Designing a minibinder for bacteriochlorophyll 4-vinyl reductase

The target is bacteriochlorophyll 4-vinyl reductase from Alphaproteobacteria: MYANEALAPRDVTVVAAPPTGRIGPNAVTRMAEALTAHGGSGLTASIFAHAGLARYLATPPEAMVDETEVARLHLTVAARLQRHDGVAVARDAGRRTADYLLARRIPRAAQWLLRQLPRRTAAGIMARAIAGHAWTFAGSGRFNHVFDPADRRTLWLNIIDSPLCRDPEMPAPACDYFAATFEGVFGAILGPTTRVVEIECSASGAPACRFRVRW

The starting design is a 73-residue minibinder: MSRRNYSPEELRRRLERGEDPLVLLVNMEDGQSPEELEEIYEVLREKLEDQRPDLVEAFDRIMERYMRERRRR

This is the structural model for those sequences.
Amino acid sequence: MYANEALAPRDVTVVAAPPTGRIGPNAVTRMAEALTAHGGSGLTASIFAHAGLARYLATPPEAMVDETEVARLHLTVAARLQRHDGVAVARDAGRRTADYLLARRIPRAAQWLLRQLPRRTAAGIMARAIAGHAWTFAGSGRFNHVFDPADRRTLWLNIIDSPLCRDPEMPAPACDYFAATFEGVFGAILGPTTRVVEIECSASGAPACRFRVRW
Amino acid sequence: MSRRNYSPEELRRRLERGEDPLVLLVNMEDGQSPEELEEIYEVLREKLEDQRPDLVEAFDRIMERYMRERRRR
């Protein structure tokens, strides 16, 4: 049984990865780095302790992490920092995640090639590649993407039932991590004018977390 | 480093199932030997030429540059 989502029509050839209930270690490790850059190792230790995840500072995760642990970490950051600071830290963690992906996971030849293509074509290829790896960031949620029907320079990315946005009592800065991650990845391919903004969040009652990529 | 390397045989199977050669390129890990990279280039190029001949010149230029830079270290 799947959560009902208000999704635009999309290419039916997208292969959905099976839900895993787990999220890749970047969401933990890059958050630790961002917290330390923001307020030093004492802040990082405090946040991880409140999230019950102090062990991940001693032994950083090398494998997929339980999505509930990742959610707890990101929500603890949002809850314990002033809103502006929590957003800034989450965005910094997202930029660090994008940098890691560009340096370590996406072949440089692919990046160079995509930068030579028309931007809409490159955006579509990147979105389909991301969809094939959605299980690494969406956990038990789902991911899809669709080009805007009216604006050829706009791509929508949707995370349905995101484990990071299931707490309706929290302000939605938890999605700032994803927005900054997508902005880093798409920006490297589409150019420096690229912006990714979350327009709707399921933590605020929307059917999905919806991110607008515009170049 | 734990990376995903598609063998040329696996790439052919995926392409025959209709996967996009450029999506496959984006999803591959770095770390192939020069010999593997050459074979992968030929496999992807063959399919790209069939589906998107307009992109082949750019593909060739980029892959030549990439293979050259890998040899220099």

The binder sits against the target mainly through two helices. On helix 2, L22, V23, L25 and V26 cover a largely nonpolar target patch formed by A110, L114, I125, M126 and A129, while N27 hydrogen-bonds to target H133. On helix 4, L55, F59 and I62 meet target L113 and L117, and I62, R65, Y66 and E69 gather around target W112. Binder D20 adds a salt bridge to target R128.

All structures and binding effects here are computed, and only experiments could confirm them. Each candidate makes its swaps in the running best, initially the starting design, and is compared with it.

1. L25->I/E29->P/R65->E is predicted to be harmful. Binder I25 still rests on target A110, but P29 gives up a faint touch on target R105 and P107, and E65 only grazes target W112, where arginine lay against the ring. The N27 hydrogen bond to target H133 also disappears. Any of these losses could matter, so the starting design stays without one swap taking the blame.

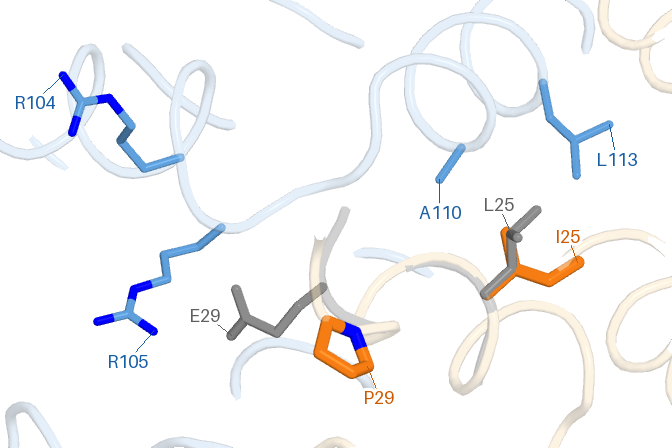
L25->I and E29->P near target R104, R105, A110 and L113, with old side chains gray, new ones orange and target residues blue. The close-ups each come from a single predicted structure, whose polar contacts are dashed; some don't hold up in repeat predictions, and the text doesn't count them.

2. V26->A/I62->A/R65->K is predicted to be very harmful, and the binder has no reliable placement. V26 had nestled among target A110, L114, M126 and A129, and I62 among target A109, W112, L113 and Q116. Alanine at both positions probably leaves hollows under both helices, though the lysine beside target W112 may contribute too.

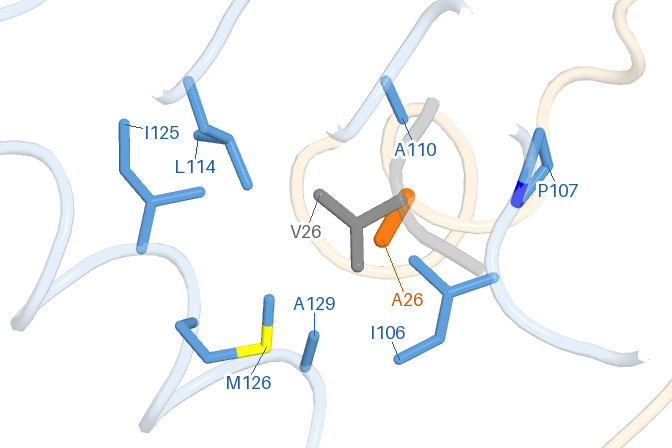
V26->A among target I106, P107, A110, L114, I125, M126 and A129.

3. For S2->V/L22->Y/A58->N, the prediction is very harmful, with the docking left uncertain. Of the original residues, only L22 has a firm contact, on target I125; S2 and A58 merely brush target R105 and L113. A bulky tyrosine or a polar asparagine might suit these nonpolar surfaces poorly, but their effects cannot be separated.

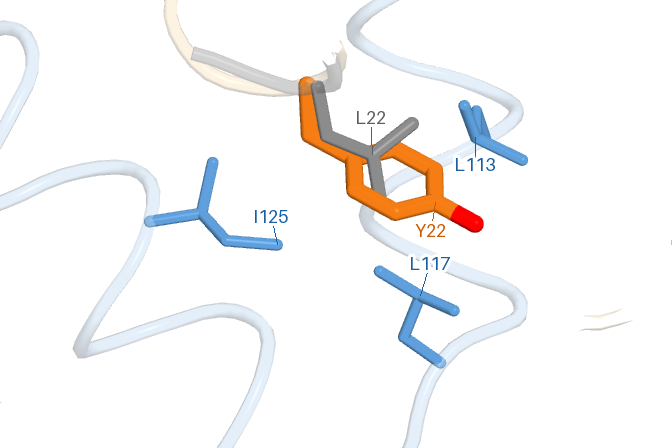
L22->Y with target L113, L117 and I125.

4. V26->H alone is predicted to be very harmful. No dependable complex emerges once valine leaves the pocket lined by target A110, L114, M126 and A129. Histidine is a rigid, polar ring, and these side chains offer little to satisfy its nitrogens, a likely reason for the result.

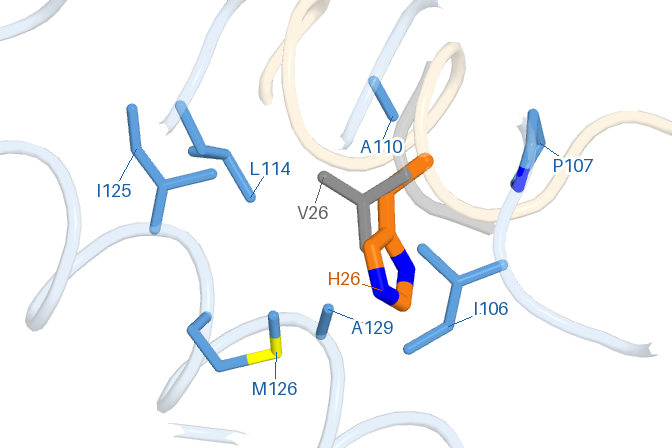
V26->H among target I106, P107, A110, L114, I125, M126 and A129.

5. V26->A/I62->L/Y66->R is predicted to be very harmful and yields no settled arrangement. Alanine again takes carbon away from the binder's pocket residue, leucine reshapes position 62, and arginine replaces the aromatic ring that lay on target A109 and W112. Both candidates carrying V26->A fare badly, but neither tests it alone.

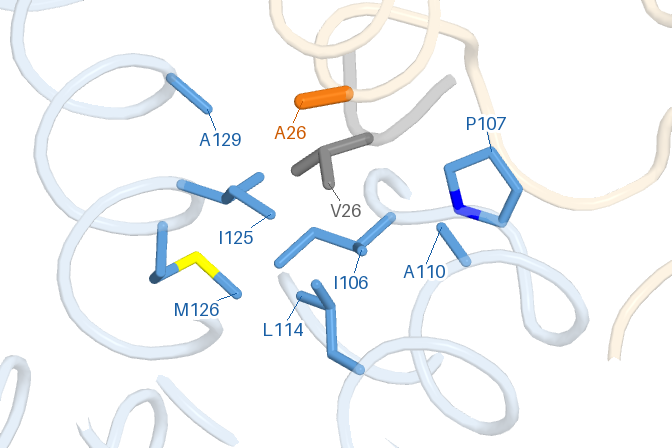
V26->A among target I106, P107, A110, L114, I125, M126 and A129, with the variant laid onto the earlier design's pose.

6. The combination K47->Y/I62->L/R65->E is predicted to be very harmful, and its position on the target is unclear. Binder K47 has no lasting target contact, whereas I62 and R65 both lean on target W112. R65->E still allowed a defined complex in candidate 1, which casts some suspicion on the differently branched leucine, although the tyrosine could disturb the binder's own fold.

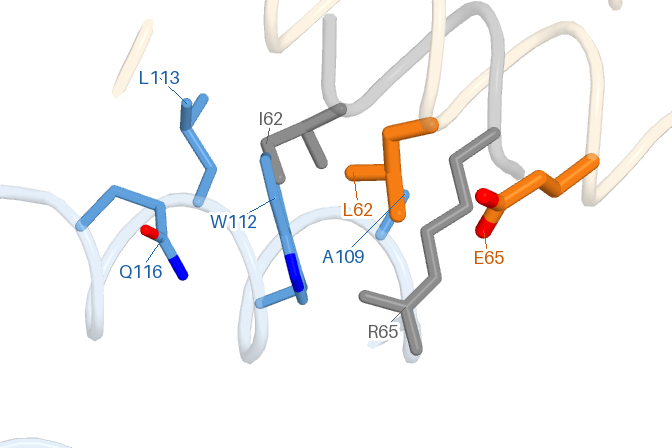
I62->L and R65->E beside target A109, W112, L113 and Q116.

7. N27->E is predicted to be helpful and becomes the running best. Like asparagine, the glutamate touches target A129, but it also lies against target H133, and the hydrogen bond to that residue now involves backbone. Binder M28 gains contact with target P107, while I62 loses target Q116. The longer side chain plausibly covers the histidine better, and its negative charge may suit this arginine-rich region.

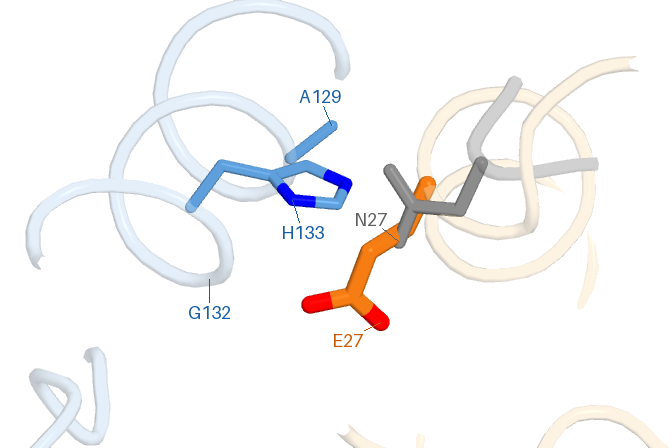
N27->E beside target A129, G132 and H133.

8. F59->W is predicted to be harmful. In the running best, binder F59 only skims target L113, and tryptophan presses on it more fully. The contacts therefore do not explain the outcome; the larger ring may be awkward to house within the binder. F59 stays.

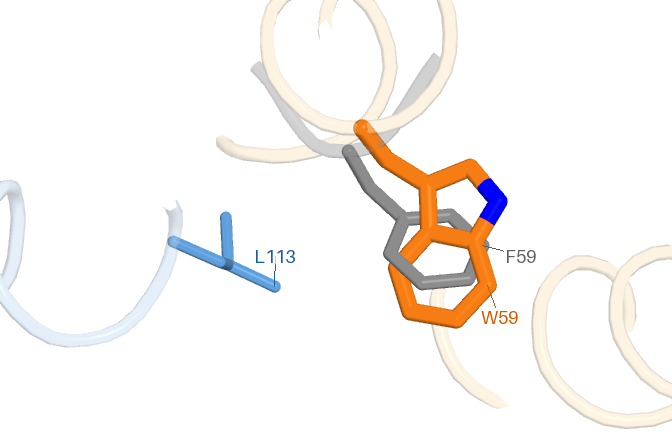
F59->W next to target L113.

9. R4->V/V26->M/M28->V is predicted to be helpful. Binder M26 keeps all of valine's pocket partners and reaches target I106 as well, while V28 eases off target P107 and V4 drops a marginal contact with target V15. The whole binder shifts: M1 settles on target H133, M63 on target A109, and I62 regains target Q116. In exchange, E27 leaves target A129, L55 leaves target L117, and the E29 salt bridge to target R105 breaks. Flexible, nonpolar methionine may fill the pocket where alanine falls short and histidine fits badly, but the credit belongs to the set, and all three swaps carry forward.

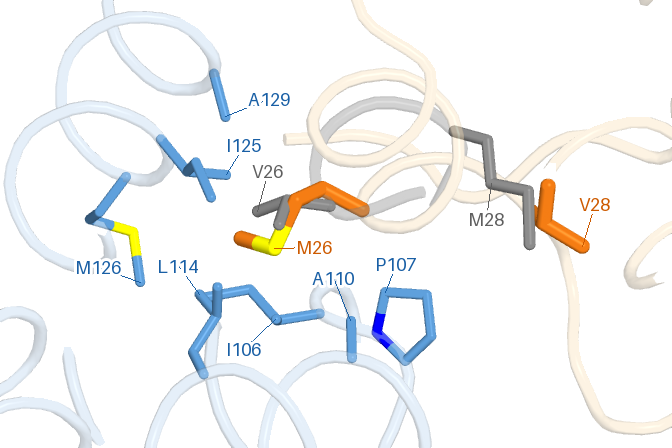
V26->M and M28->V with target I106, P107, A110, L114, I125, M126 and A129.

10. A58->W is predicted to be very harmful. The binder's alanine sits just at the edge of target L113 and L117, and with tryptophan no convincing docking remains. What looks like spare room is probably too tight for so large a ring.

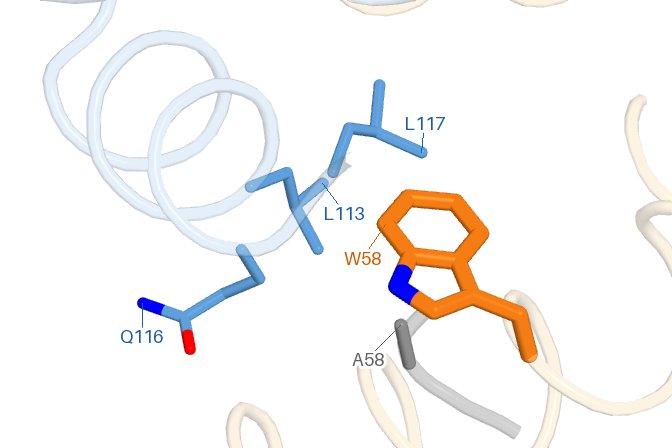
A58->W near target L113, Q116 and L117.

11. With L25->Y, the predicted effect is very harmful, and the binder finds no clear seat. Leucine lies directly on target A110, whose small side chain lets the partners approach closely. Tyrosine may wedge them apart, whereas the similarly sized isoleucine of candidate 1 preserved this contact.

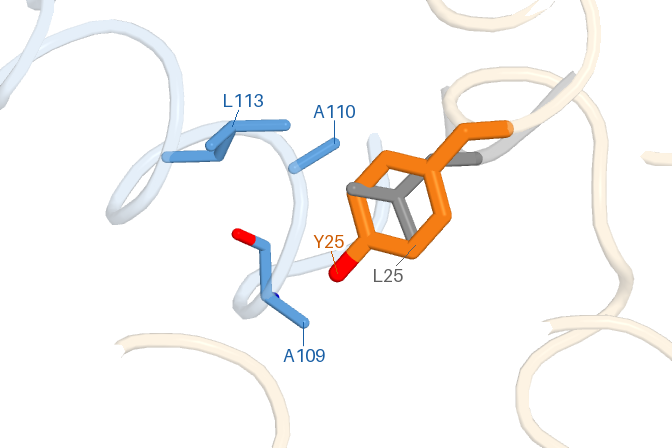
L25->Y facing target A109, A110 and L113.

12. E27->N/E46->K/I62->P is predicted to be very harmful. Binder N27 trades packing on target H133 for a hydrogen bond, undoing the swap from candidate 7, and position 46 stays clear of the target. P62 keeps target W112 and L113 but loses Q116. Proline lacks the backbone NH that a helix needs, so distortion of helix 4 is a reasonable, unproven suspect.

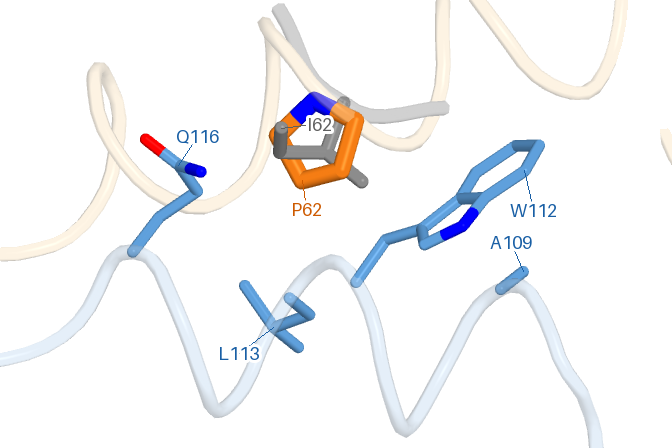
I62->P beside target A109, W112, L113 and Q116.

13. M1->F is predicted to be helpful, giving a new running best. The binder's first residue already lies against target I106, A129, I130 and H133. Phenylalanine keeps these partners and adds both packing and a backbone hydrogen bond with target R105. Its flat ring seems to fill this mostly nonpolar recess well, and may help pin down the terminal loop.

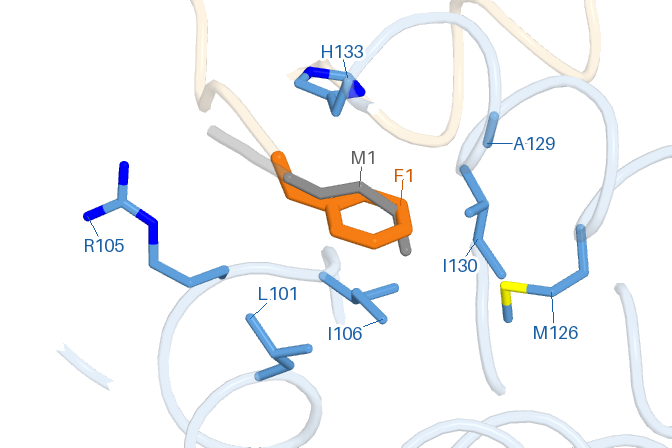
M1->F among target L101, R105, I106, M126, A129, I130 and H133.

14. R3->L is predicted to be harmful. The binder's arginine lies along target R105 and hydrogen-bonds to the backbone of target R104. Leucine keeps R105 and adds target P107, but its side chain cannot make that bond. Elsewhere, binder V23 gains target I125 and F59 loses target L113. The new packing apparently fails to repay the losses, so R3 stays.

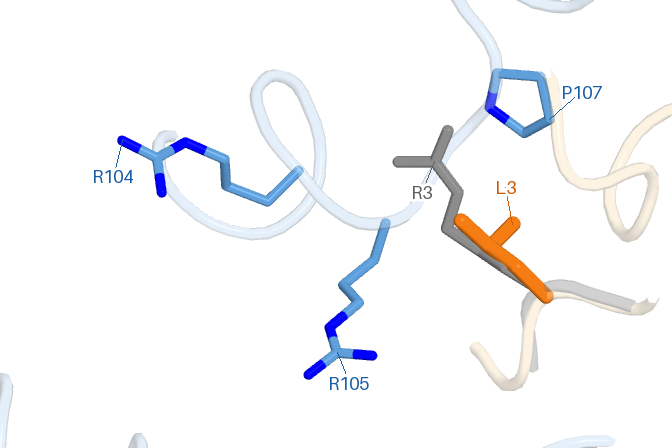
R3->L near target R104, R105 and P107, with the old binder laid onto the new pose.

15. The swap M63->R is predicted to be very harmful. Methionine rests on target A109, but arginine holds no stable target contact, and binder D30 loses its hydrogen bond to the backbone of target R108. Binder R3 picks up target P107 and a bond to the R105 backbone, evidently too little to compensate. A positive charge probably suits this nonpolar spot poorly, especially with target R108 next door.

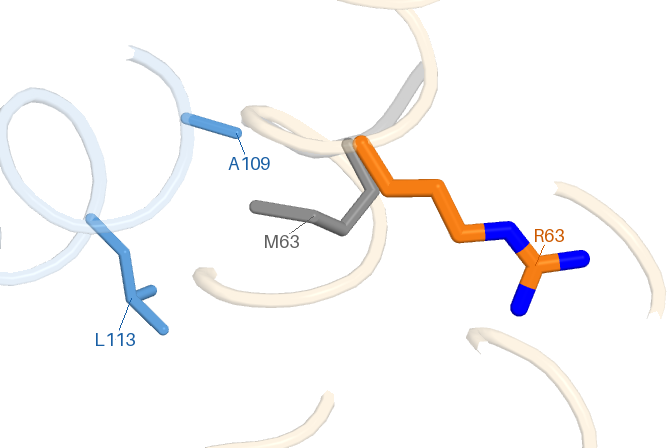
M63->R near target A109 and L113.

16. S2->I/R3->L/I62->V is predicted to be harmful. The binder's terminal loop rearranges: I2 exchanges a backbone hydrogen bond with target H133 for contact with target T136, and L3 abandons the bond to target R104, instead bonding to target R105 through backbone and touching target I106 and H133. Binder F1 slides from target R105, I106 and A129 toward L101 and F137. The shorter V62 also loses target Q116. Displacing F1 may be costly, but the swaps are not separable here, and none is kept.

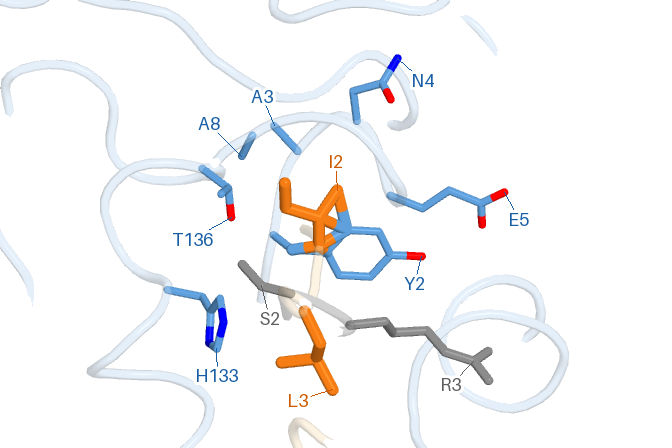
S2->I and R3->L with target Y2, A3, N4, E5, A8, H133 and T136, the old binder laid onto the new pose.

The best design overall is candidate 13, which carries M1->F/R4->V/V26->M/N27->E/M28->V and is predicted to bind much better than the start, with a confidently modelled interface: FSRVNYSPEELRRRLERGEDPLVLLMEVEDGQSPEELEEIYEVLREKLEDQRPDLVEAFDRIMERYMRERRRR

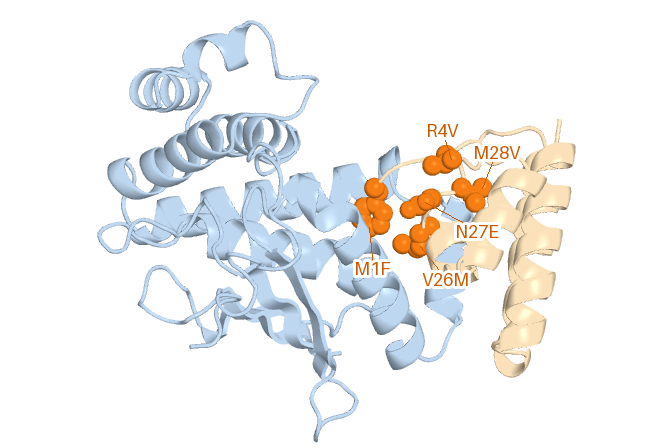
The whole final complex, with the target pale blue, the binder pale orange and side chains that differ from the start as orange spheres.

For this target, the predictions favor a nonpolar center fitted closely by shape. Binder position 26 suits an aliphatic side chain, methionine in the best design, in the pocket formed by target I106, A110, L114, M126 and A129. Position 1 favors phenylalanine between target R105, I106, I130 and H133. L25 and M63 cover target A110 and A109, and L22 covers target I125. I62, R65, Y66 and E69 surround target W112; every candidate that changes I62 fares worse, though always alongside other swaps.

Around the rim, the predictions favor glutamate at binder position 27 against target H133 and arginine at position 3 bonding to the target R104 backbone, while D20 keeps its salt bridge to target R128. They argue against histidine at 26, arginine at 63, leucine at 3, tyrosine at 25 and tryptophan at 58 or 59. Extra bulk appears to pay only where the target has a recess to receive it.